The target was a WYL domain-containing protein from Schaedlerella, or possibly one domain of it. Its site lay largely on β-strands, where hydrophobic side chains sat among charged ones, with loops and helical residues at the margins.

Target sequence: MLQAQKGQEFVDIDYVSPGANRIHHMYVPARLEYSVKNDKFRLLALKPSKHGRMKLELLNLSRIRRVRPVGRTLSSTIDLNALIRNSYYKEPVTLRIVNRRNALERTMLHFANYEKNTTKIDEDTYECLIYYNQNMETELLIEVLSFGPMLTVIGNERFLCSLKARLRRQKNCIIRPSGQ

Starting design, a 70-residue minibinder: MEIEIEEIRRNGKRILRIRYAGRTFYLQIPSSVSKKSAREFAAFLKRNPEMLLLLAREGISLPDIKFREQ

Predicted structure:
């Protein structure tokens, strides 16, 4: 019953889905997240699948009714960072940031919750790779649109298509302020 | 063992001071967190105090959520 220091512990979670279904599953809690857009705290957790693999799931804390320790740990250490990286699409979003070096910080803070790789390409221009998966895609689209004109999205093609489609829907619904 | 959670402000930052099992934790939360969402998070921790220790150990919060033990 002595748990290894590096063990990742199982808990039983009673959860209520958006459809009001009561769900009872065993998870390994991994990380706390906060969604600014949705004003929600979320738990990133590993769920054993029927095939003995671990799947990452994102649970809204307000829908978690009870968490009970099980007193077990994973039989082998799971590299959570590797699982998260393996969940990403192969092609990240590529942003071009045309700013002086001191202005780059706002971009990094705006996308702070994403894993990024930023490279300087000339005196005042940077390229930023933002890694994302299916669960992150809609929020990332909205965050890119809300940031404004300081950046250009240059890739990937799948994300660009989704972005353009979202912009077309916005144009169809926009009501312009009068007299200005 | 009872968990005590108090919201305090330090230098314009919103911080939850959490006391549990003789330990004190400080969690900085984003300024954008509504009062409702902060209360829901606190209620979650009060119902599930063992989760506090797990979350503090995994410590992933950037830049807006940080667990820090005193």
């Amino acid at each position: 019953m002595l748990q290894a220091q590096k063990g990742q512990e199982f808990v039983d979670i009673d959860y209520v889905s958006p459809g009001a279904n009561r769900i009872h599953h065993m998870y390994v809690p991994a990380r706390l997240e906060y969604s600014v857009k949705n004003d929600k705290f979320r738990l990133l957790a590993l769920k054993p699948s029927k095939h003995g693999r671990m799947k990452l799931e994102l649970l809204n804390l307000s829908r978690i009714r009870r968490v009970r320790p099980v007193g077990r740990t994973l039989s082998s250490t799971i590299d959570l960072n590797a699982l998260i990286r393996n969940s990403y699409y192969k092609e990240p979003v590529t942003l071009r940031i045309v700013n002086r070096r001191n202005a780059l910080e706002r971009t990094m803070l705006h996308f702070a919750n994403y894993e990024k790789n930023t490279t300087k390409i000339d005196e005042d221009t940077y390229e930023c790779l933002i890694y994302y998966n299916q669960n992150m895609e809609t929020e990332l689209l909205i965050e890119v649109l809300s940031f404004g004109p300081m950046l250009t999205v240059i890739g990937n093609e799948r994300f660009l298509c989704s972005l353009k489609a979202r912009l077309r829907r916005q144009k169809n619904c926009i009501i312009r302020p009068s007299g200005q | 063992m009872e968990i005590e959670i108090e919201e305090i402000r330090r230098n314009g930052k919103r911080i939850l001071r959490i006391r549990y099992a003789g330990r004190t934790f400080y969690l900085q939360i984003p300024s954008s967190v509504s009062k409702k969402s902060a209360r829901e998070f606190a209620a979650f921790l009060k119902r599930n105090p063992e989760m506090l220790l797990l979350l503090a150990r995994e410590g992933i919060s950037l830049p807006d959520i940080k667990f820090r033990e005193q």

At the outset, the binder's first helix laid F41 and F44 against target L32, F41, L61, I64 and V67, while neighbouring loops reached target Y34 and D39. All structures and outcomes here came from computation, and none was measured by experiment.

## Mutant 1: position 47

Binding-wise, the variant with R to V at position 47 was predicted to be essentially unchanged. Binder R47 had hydrogen-bonded to the backbone of target I64 and R65. Valine cannot donate such bonds, and in a shifted pose it rested against target R66 instead, perhaps offsetting the loss. The starting sequence remained the working design.

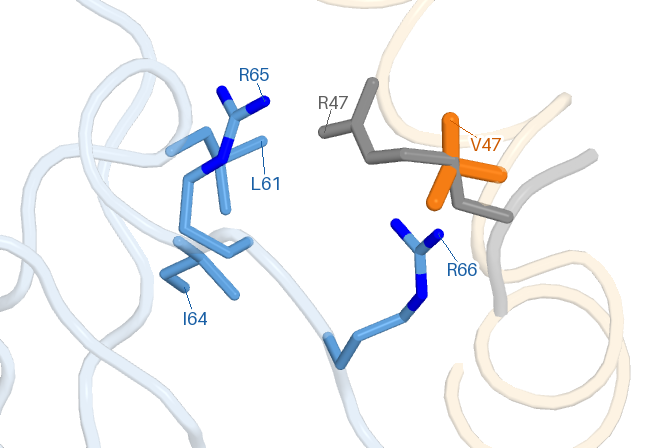
R to V at position 47 near target L61, I64, R65 and R66, with the old side chain gray, the new one orange and target residues blue. These views use one predicted model apiece and draw its polar contacts as dashes; the text follows the consensus of the predictions, so the two can differ.

## Mutant 2: positions 6 and 33

With E to R at position 6 and V to A at position 33, the binder was expected to bind more avidly than the working design. Position 6 had no lasting contact in either form, and the smaller A33 still met target Y34 and F41. Binder P30 and S37 gained contact with target F41, and binder E40 formed a salt bridge with target K40, although S37 lost its hydrogen bond to the target D39 backbone. Alanine may have let the loop settle closer, but neither replacement was tested alone. Both were carried forward.

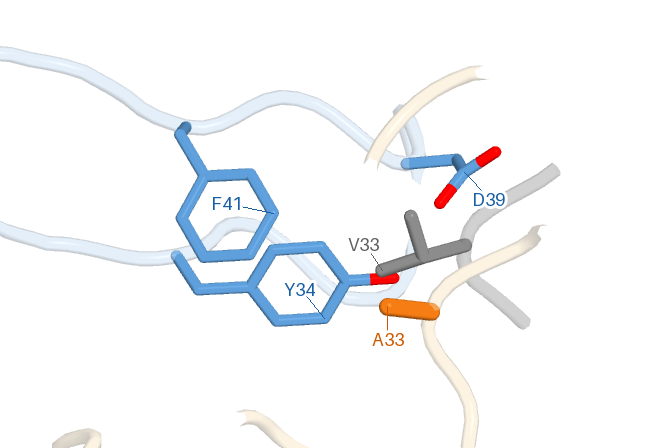
V to A at position 33, with target Y34, D39 and F41.

## Mutant 3: positions 44 and 50

F to I at position 44 with E to S at position 50 likely disfavored complex formation. Binder F44 had spanned target L61, I64 and V67, whereas isoleucine reached only L61 and S62. Binder S50 stayed against target P69 and added a hydrogen bond to the V67 backbone, but the pose moved and binder M51 left target L43. Poorer coverage of the hydrophobic patch was a plausible cause. The pair was dropped.

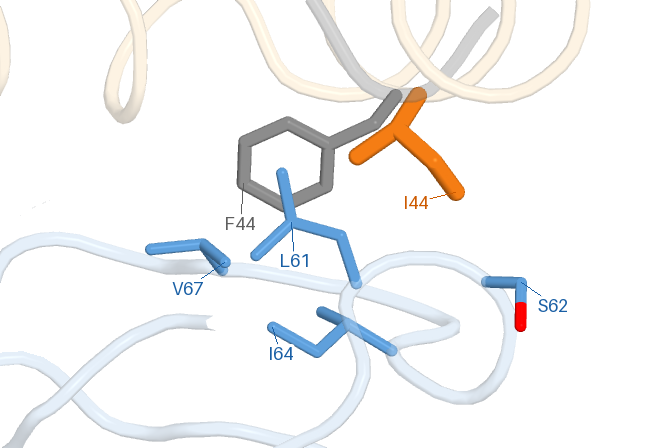
F to I at position 44, with target L61, S62, I64 and V67.

## Mutant 4: positions 30, 41 and 69

The variant with P to T at position 30, F to W at position 41 and E to T at position 69 was computed to be severely impaired in binding. No reliable placement on the target emerged. Previously, binder P30 had touched target Y34 and F41, binder E69 had engaged target V36, and binder F41 had nestled among target L32, F41 and L61. Tryptophan may have been too large there, though any of the three could have been responsible. None was kept.

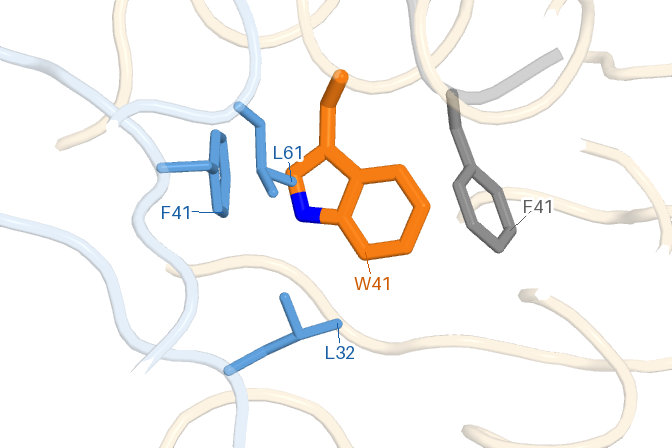
F to W at position 41, with target L32, F41 and L61.

## Mutant 5: positions 67 and 68

With F to Y at position 67 and R to V at position 68, the binder was expected to bind about as avidly as the working design, which was retained. Binder F67 had touched target F41, and binder R68 had formed a salt bridge with target E33. Neither new residue held a contact, while binder S32 gained a backbone hydrogen bond to target Y34. The old contacts of this terminal strand thus seemed dispensable.

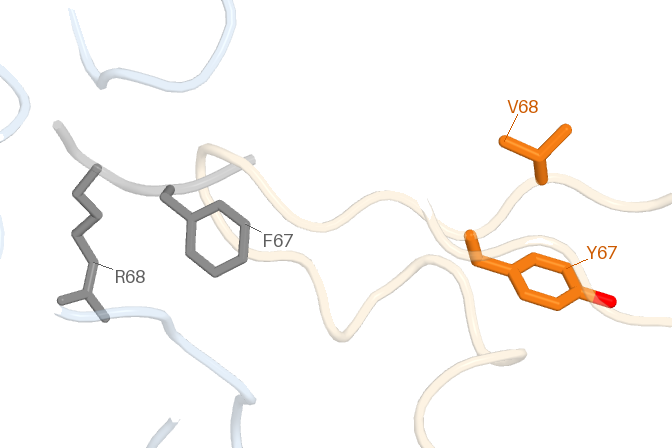
R to V at position 68 and F to Y at position 67, with the old binder laid onto the new pose and no target residue close enough to draw.

## Mutant 6: position 58

E to Q at position 58 likely favored complex formation. Binder E58, in the second helix, had only grazed target Q5. Glutamine lay against target E9 and hydrogen-bonded to it and to the G7 backbone. The pose shifted, bringing binder I60 onto target P29 and A30. An amide can donate hydrogen bonds and escapes the repulsion between two carboxylates, which probably suited the neighbourhood of E9. This mutant became the working design.

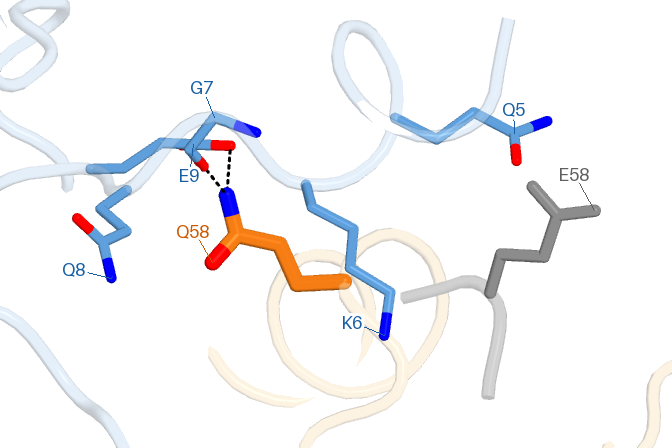
E to Q at position 58, with target Q5, K6, G7, Q8 and E9 and the old binder laid onto the new pose.

## Mutant 7: positions 58, 61 and 64

Binding was predicted to improve with Q to N at position 58, S to P at position 61 and D to N at position 64. Binder N58 kept the hydrogen bond to target E9 and made a backbone-to-backbone bond with target K6. Positions 61 and 64 had scarcely reached the target. Now P61 paired its backbone with target L32, and N64 leaned on target Y34 and bonded to its backbone. Binder I65 gained target L32, E33 and F41, while binder M51 left P29 and L43. The loop apparently fitted the target strand better, although no single replacement could be credited. All three were carried forward.

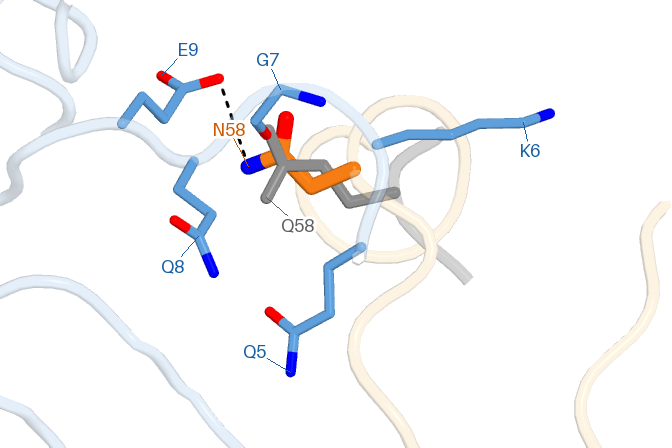
Q to N at position 58, with target Q5, K6, G7, Q8 and E9.

## Mutant 8: position 30

The binder with P to E at position 30 was expected to bind less avidly than the working design. Glutamate kept proline's contact with target Y34 and added V36, so the contacts alone did not explain the decline. Losing proline's rigidity, or placing a charge against nonpolar surface, may have been costly. Proline stayed.

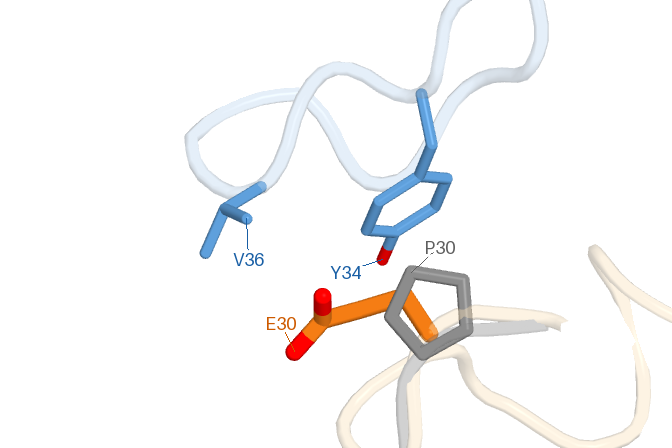
P to E at position 30, with target Y34 and V36.

## Mutant 9: positions 37, 59 and 62

S to T at position 37, G to N at position 59 and L to F at position 62 together likely disfavored complex formation. Binder T37 preserved serine's contacts with target D39 and F41 and added a bond to the D39 backbone. Position 59 stayed free of the target, and F62 met target L32 as leucine had. Binder R47 lost its bond to the target L61 backbone, and binder I65 left target E33, but the cause remained unclear. The mutant was discarded.

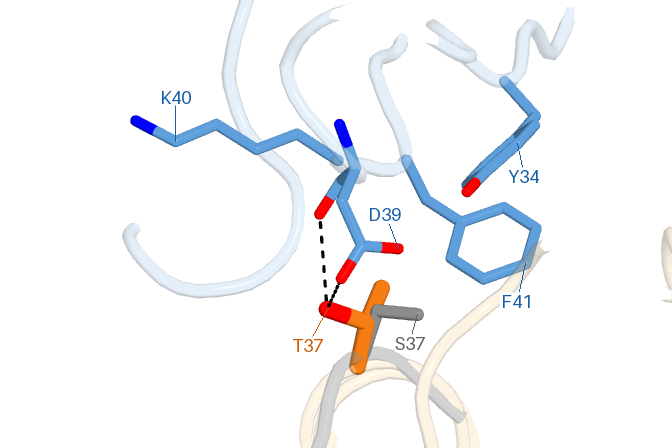
S to T at position 37, with target Y34, D39, K40 and F41.

## Mutant 10: positions 33 and 48

The variant with A to Y at position 33 and N to D at position 48 was computed to bind far worse, and the complex could not be modelled with confidence. Binder A33 had sat against target Y34 and F41, where tyrosine might not fit. Binder N48 had touched target R66 and hydrogen-bonded to the V67 backbone, and aspartate lacks its amide donor. Either change could have been disruptive, and neither was kept.

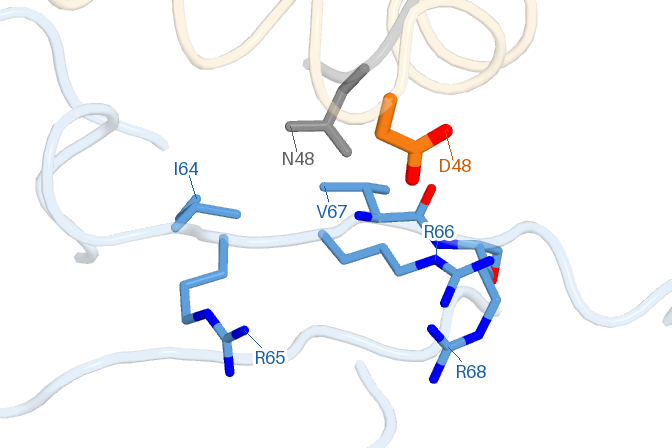
N to D at position 48, with target I64, R65, R66, V67 and R68 and the variant laid onto the earlier design's pose.

## Mutant 11: positions 38, 55 and 62

With A to V at position 38, L to I at position 55 and L to F at position 62, predicted avidity roughly matched that of the working design, which stayed in place. Binder V38 only brushed target F41, like alanine, and I55 still touched target L32. Binder F62 reached beyond L32 to target E33 and F41, but binder F41 lost L32. Hydrophobic contact seemed to have been merely redistributed.

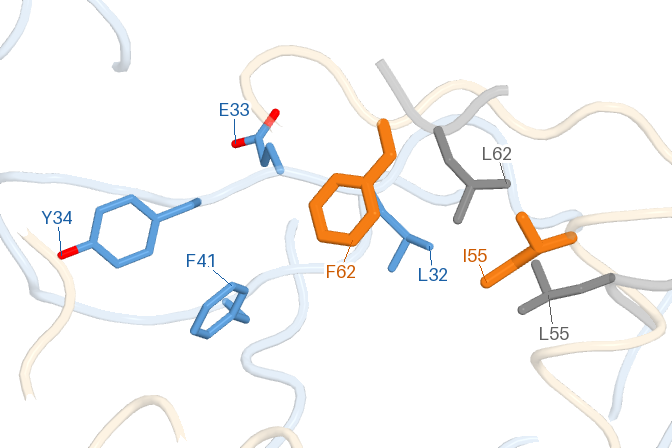
L to F at position 62 and L to I at position 55, with target L32, E33, Y34 and F41.

## Mutant 12: positions 55, 56 and 62

L to I at position 55, A to V at position 56 and L to F at position 62 likely left complex formation unaffected. Position 56 made no persistent contact either way, and I55 kept target L32. Again binder F62 spread onto target E33 and F41 while binder F41 lost L32, suggesting that the two rings competed for space. The working design was unchanged.

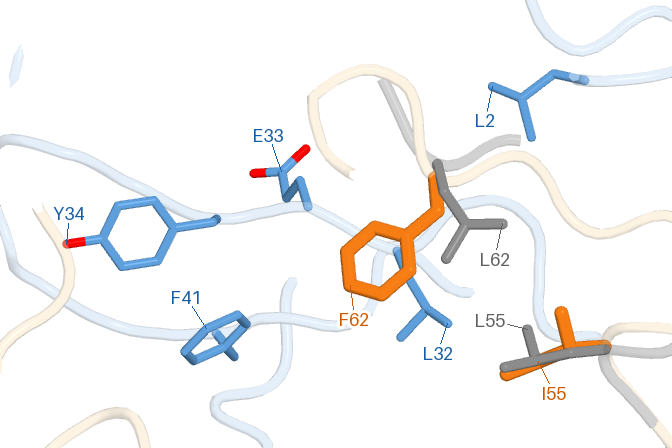
L to F at position 62 and L to I at position 55, with target L2, L32, E33, Y34 and F41.

## Mutant 13: positions 29, 38 and 54

Modelled binding was greatly impaired by I to W at position 29, A to M at position 38 and L to G at position 54. Binder W29 still touched target F41, which M38 no longer even skimmed. Binder L54 had covered target E9 and P29, and glycine reached neither. Glycine also tends to destabilize helices, making it a suspect, though the bulkier replacements may have contributed. All were dropped.

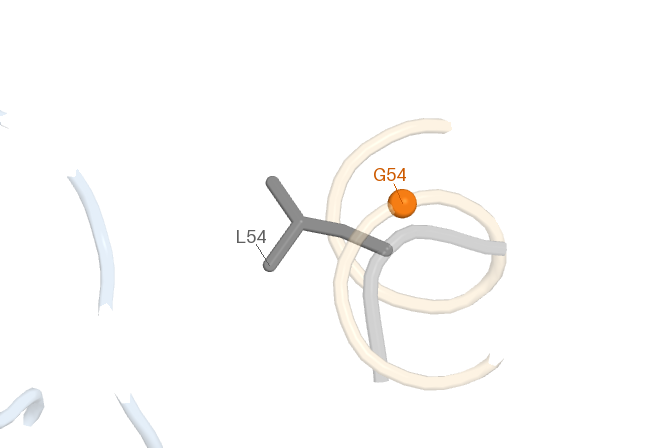
L to G at position 54, with the old binder laid onto the new pose and no target residue close enough to draw.

## Mutant 14: position 2

The binder with E to S at position 2 was expected to bind about as avidly as the working design. Neither residue at this N-terminal position engaged the target consistently, which probably explained the indifference. The replacement was not adopted.

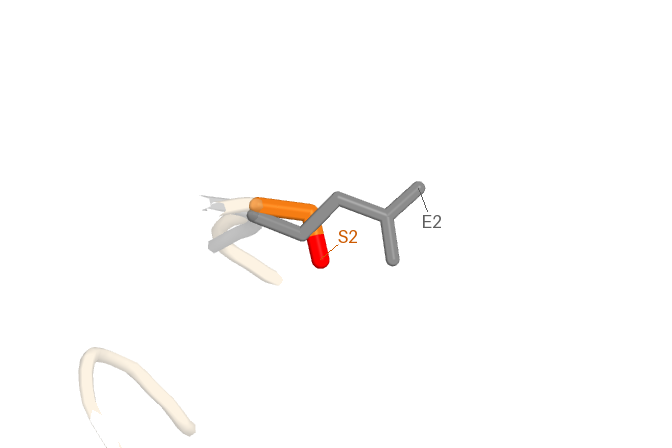
E to S at position 2, with no target residue close enough to draw.

## Mutant 15: positions 27, 58 and 63

L to I at position 27, N to S at position 58 and P to K at position 63 likely left complex formation about the same. Position 27 remained out of contact, and S58 gave up asparagine's bonds to target K6 and E9. Binder K63 kept proline's contacts with target R31 and E33 and gained backbone bonds with target L32 and Y34, but brought positive charge near R31. Gains and losses may have cancelled, and the mutant was set aside.

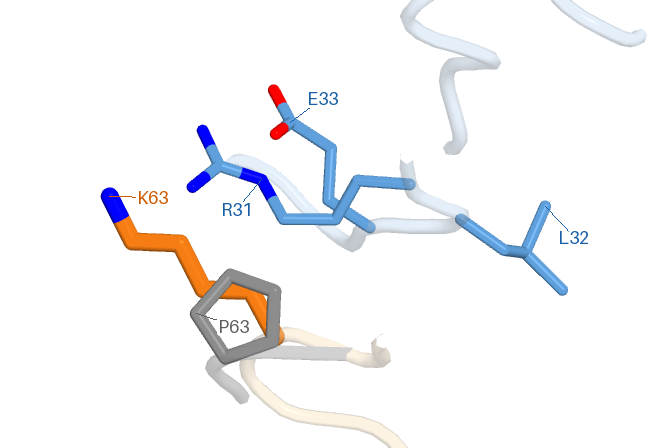
P to K at position 63, with target R31, L32 and E33.

## What the predictions favored

The best design was mutant 7, predicted to bind far better than the start. It carried E to R at position 6, V to A at 33, E to N at 58, S to P at 61 and D to N at 64.

Final design: MEIEIREIRRNGKRILRIRYAGRTFYLQIPSSASKKSAREFAAFLKRNPEMLLLLARNGIPLPNIKFREQ

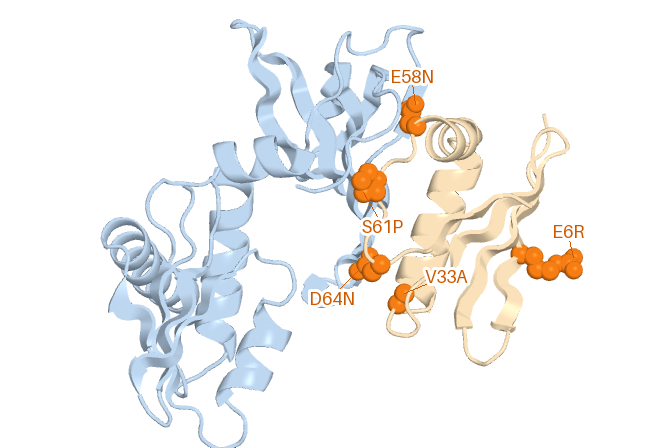
The whole final complex, with the target pale blue, the binder pale orange and side chains that differ from the start as orange spheres.

The predictions favored a hydrophobic centre, with binder F41 and F44 covering target L32, F41, L61, I64 and V67, a small residue at binder 33 and proline at 30. Around it, the preferred design placed binder S34 and S37 at target D39, E40 opposite target K40, and N48 at the target V67 backbone. Near target E9, a neutral amide at binder 58 was favored over glutamate, with L54 alongside. Binder residues 61 to 65 followed the target strand from R31 to Y34 through backbone hydrogen bonds and nonpolar contact.

The clearest things to avoid were glutamates at binder 30 and 58. With less certainty, because they came in combinations, the predictions also argued against larger aromatics at 29, 33 and 41, isoleucine at 44, aspartate at 48 and glycine at 54.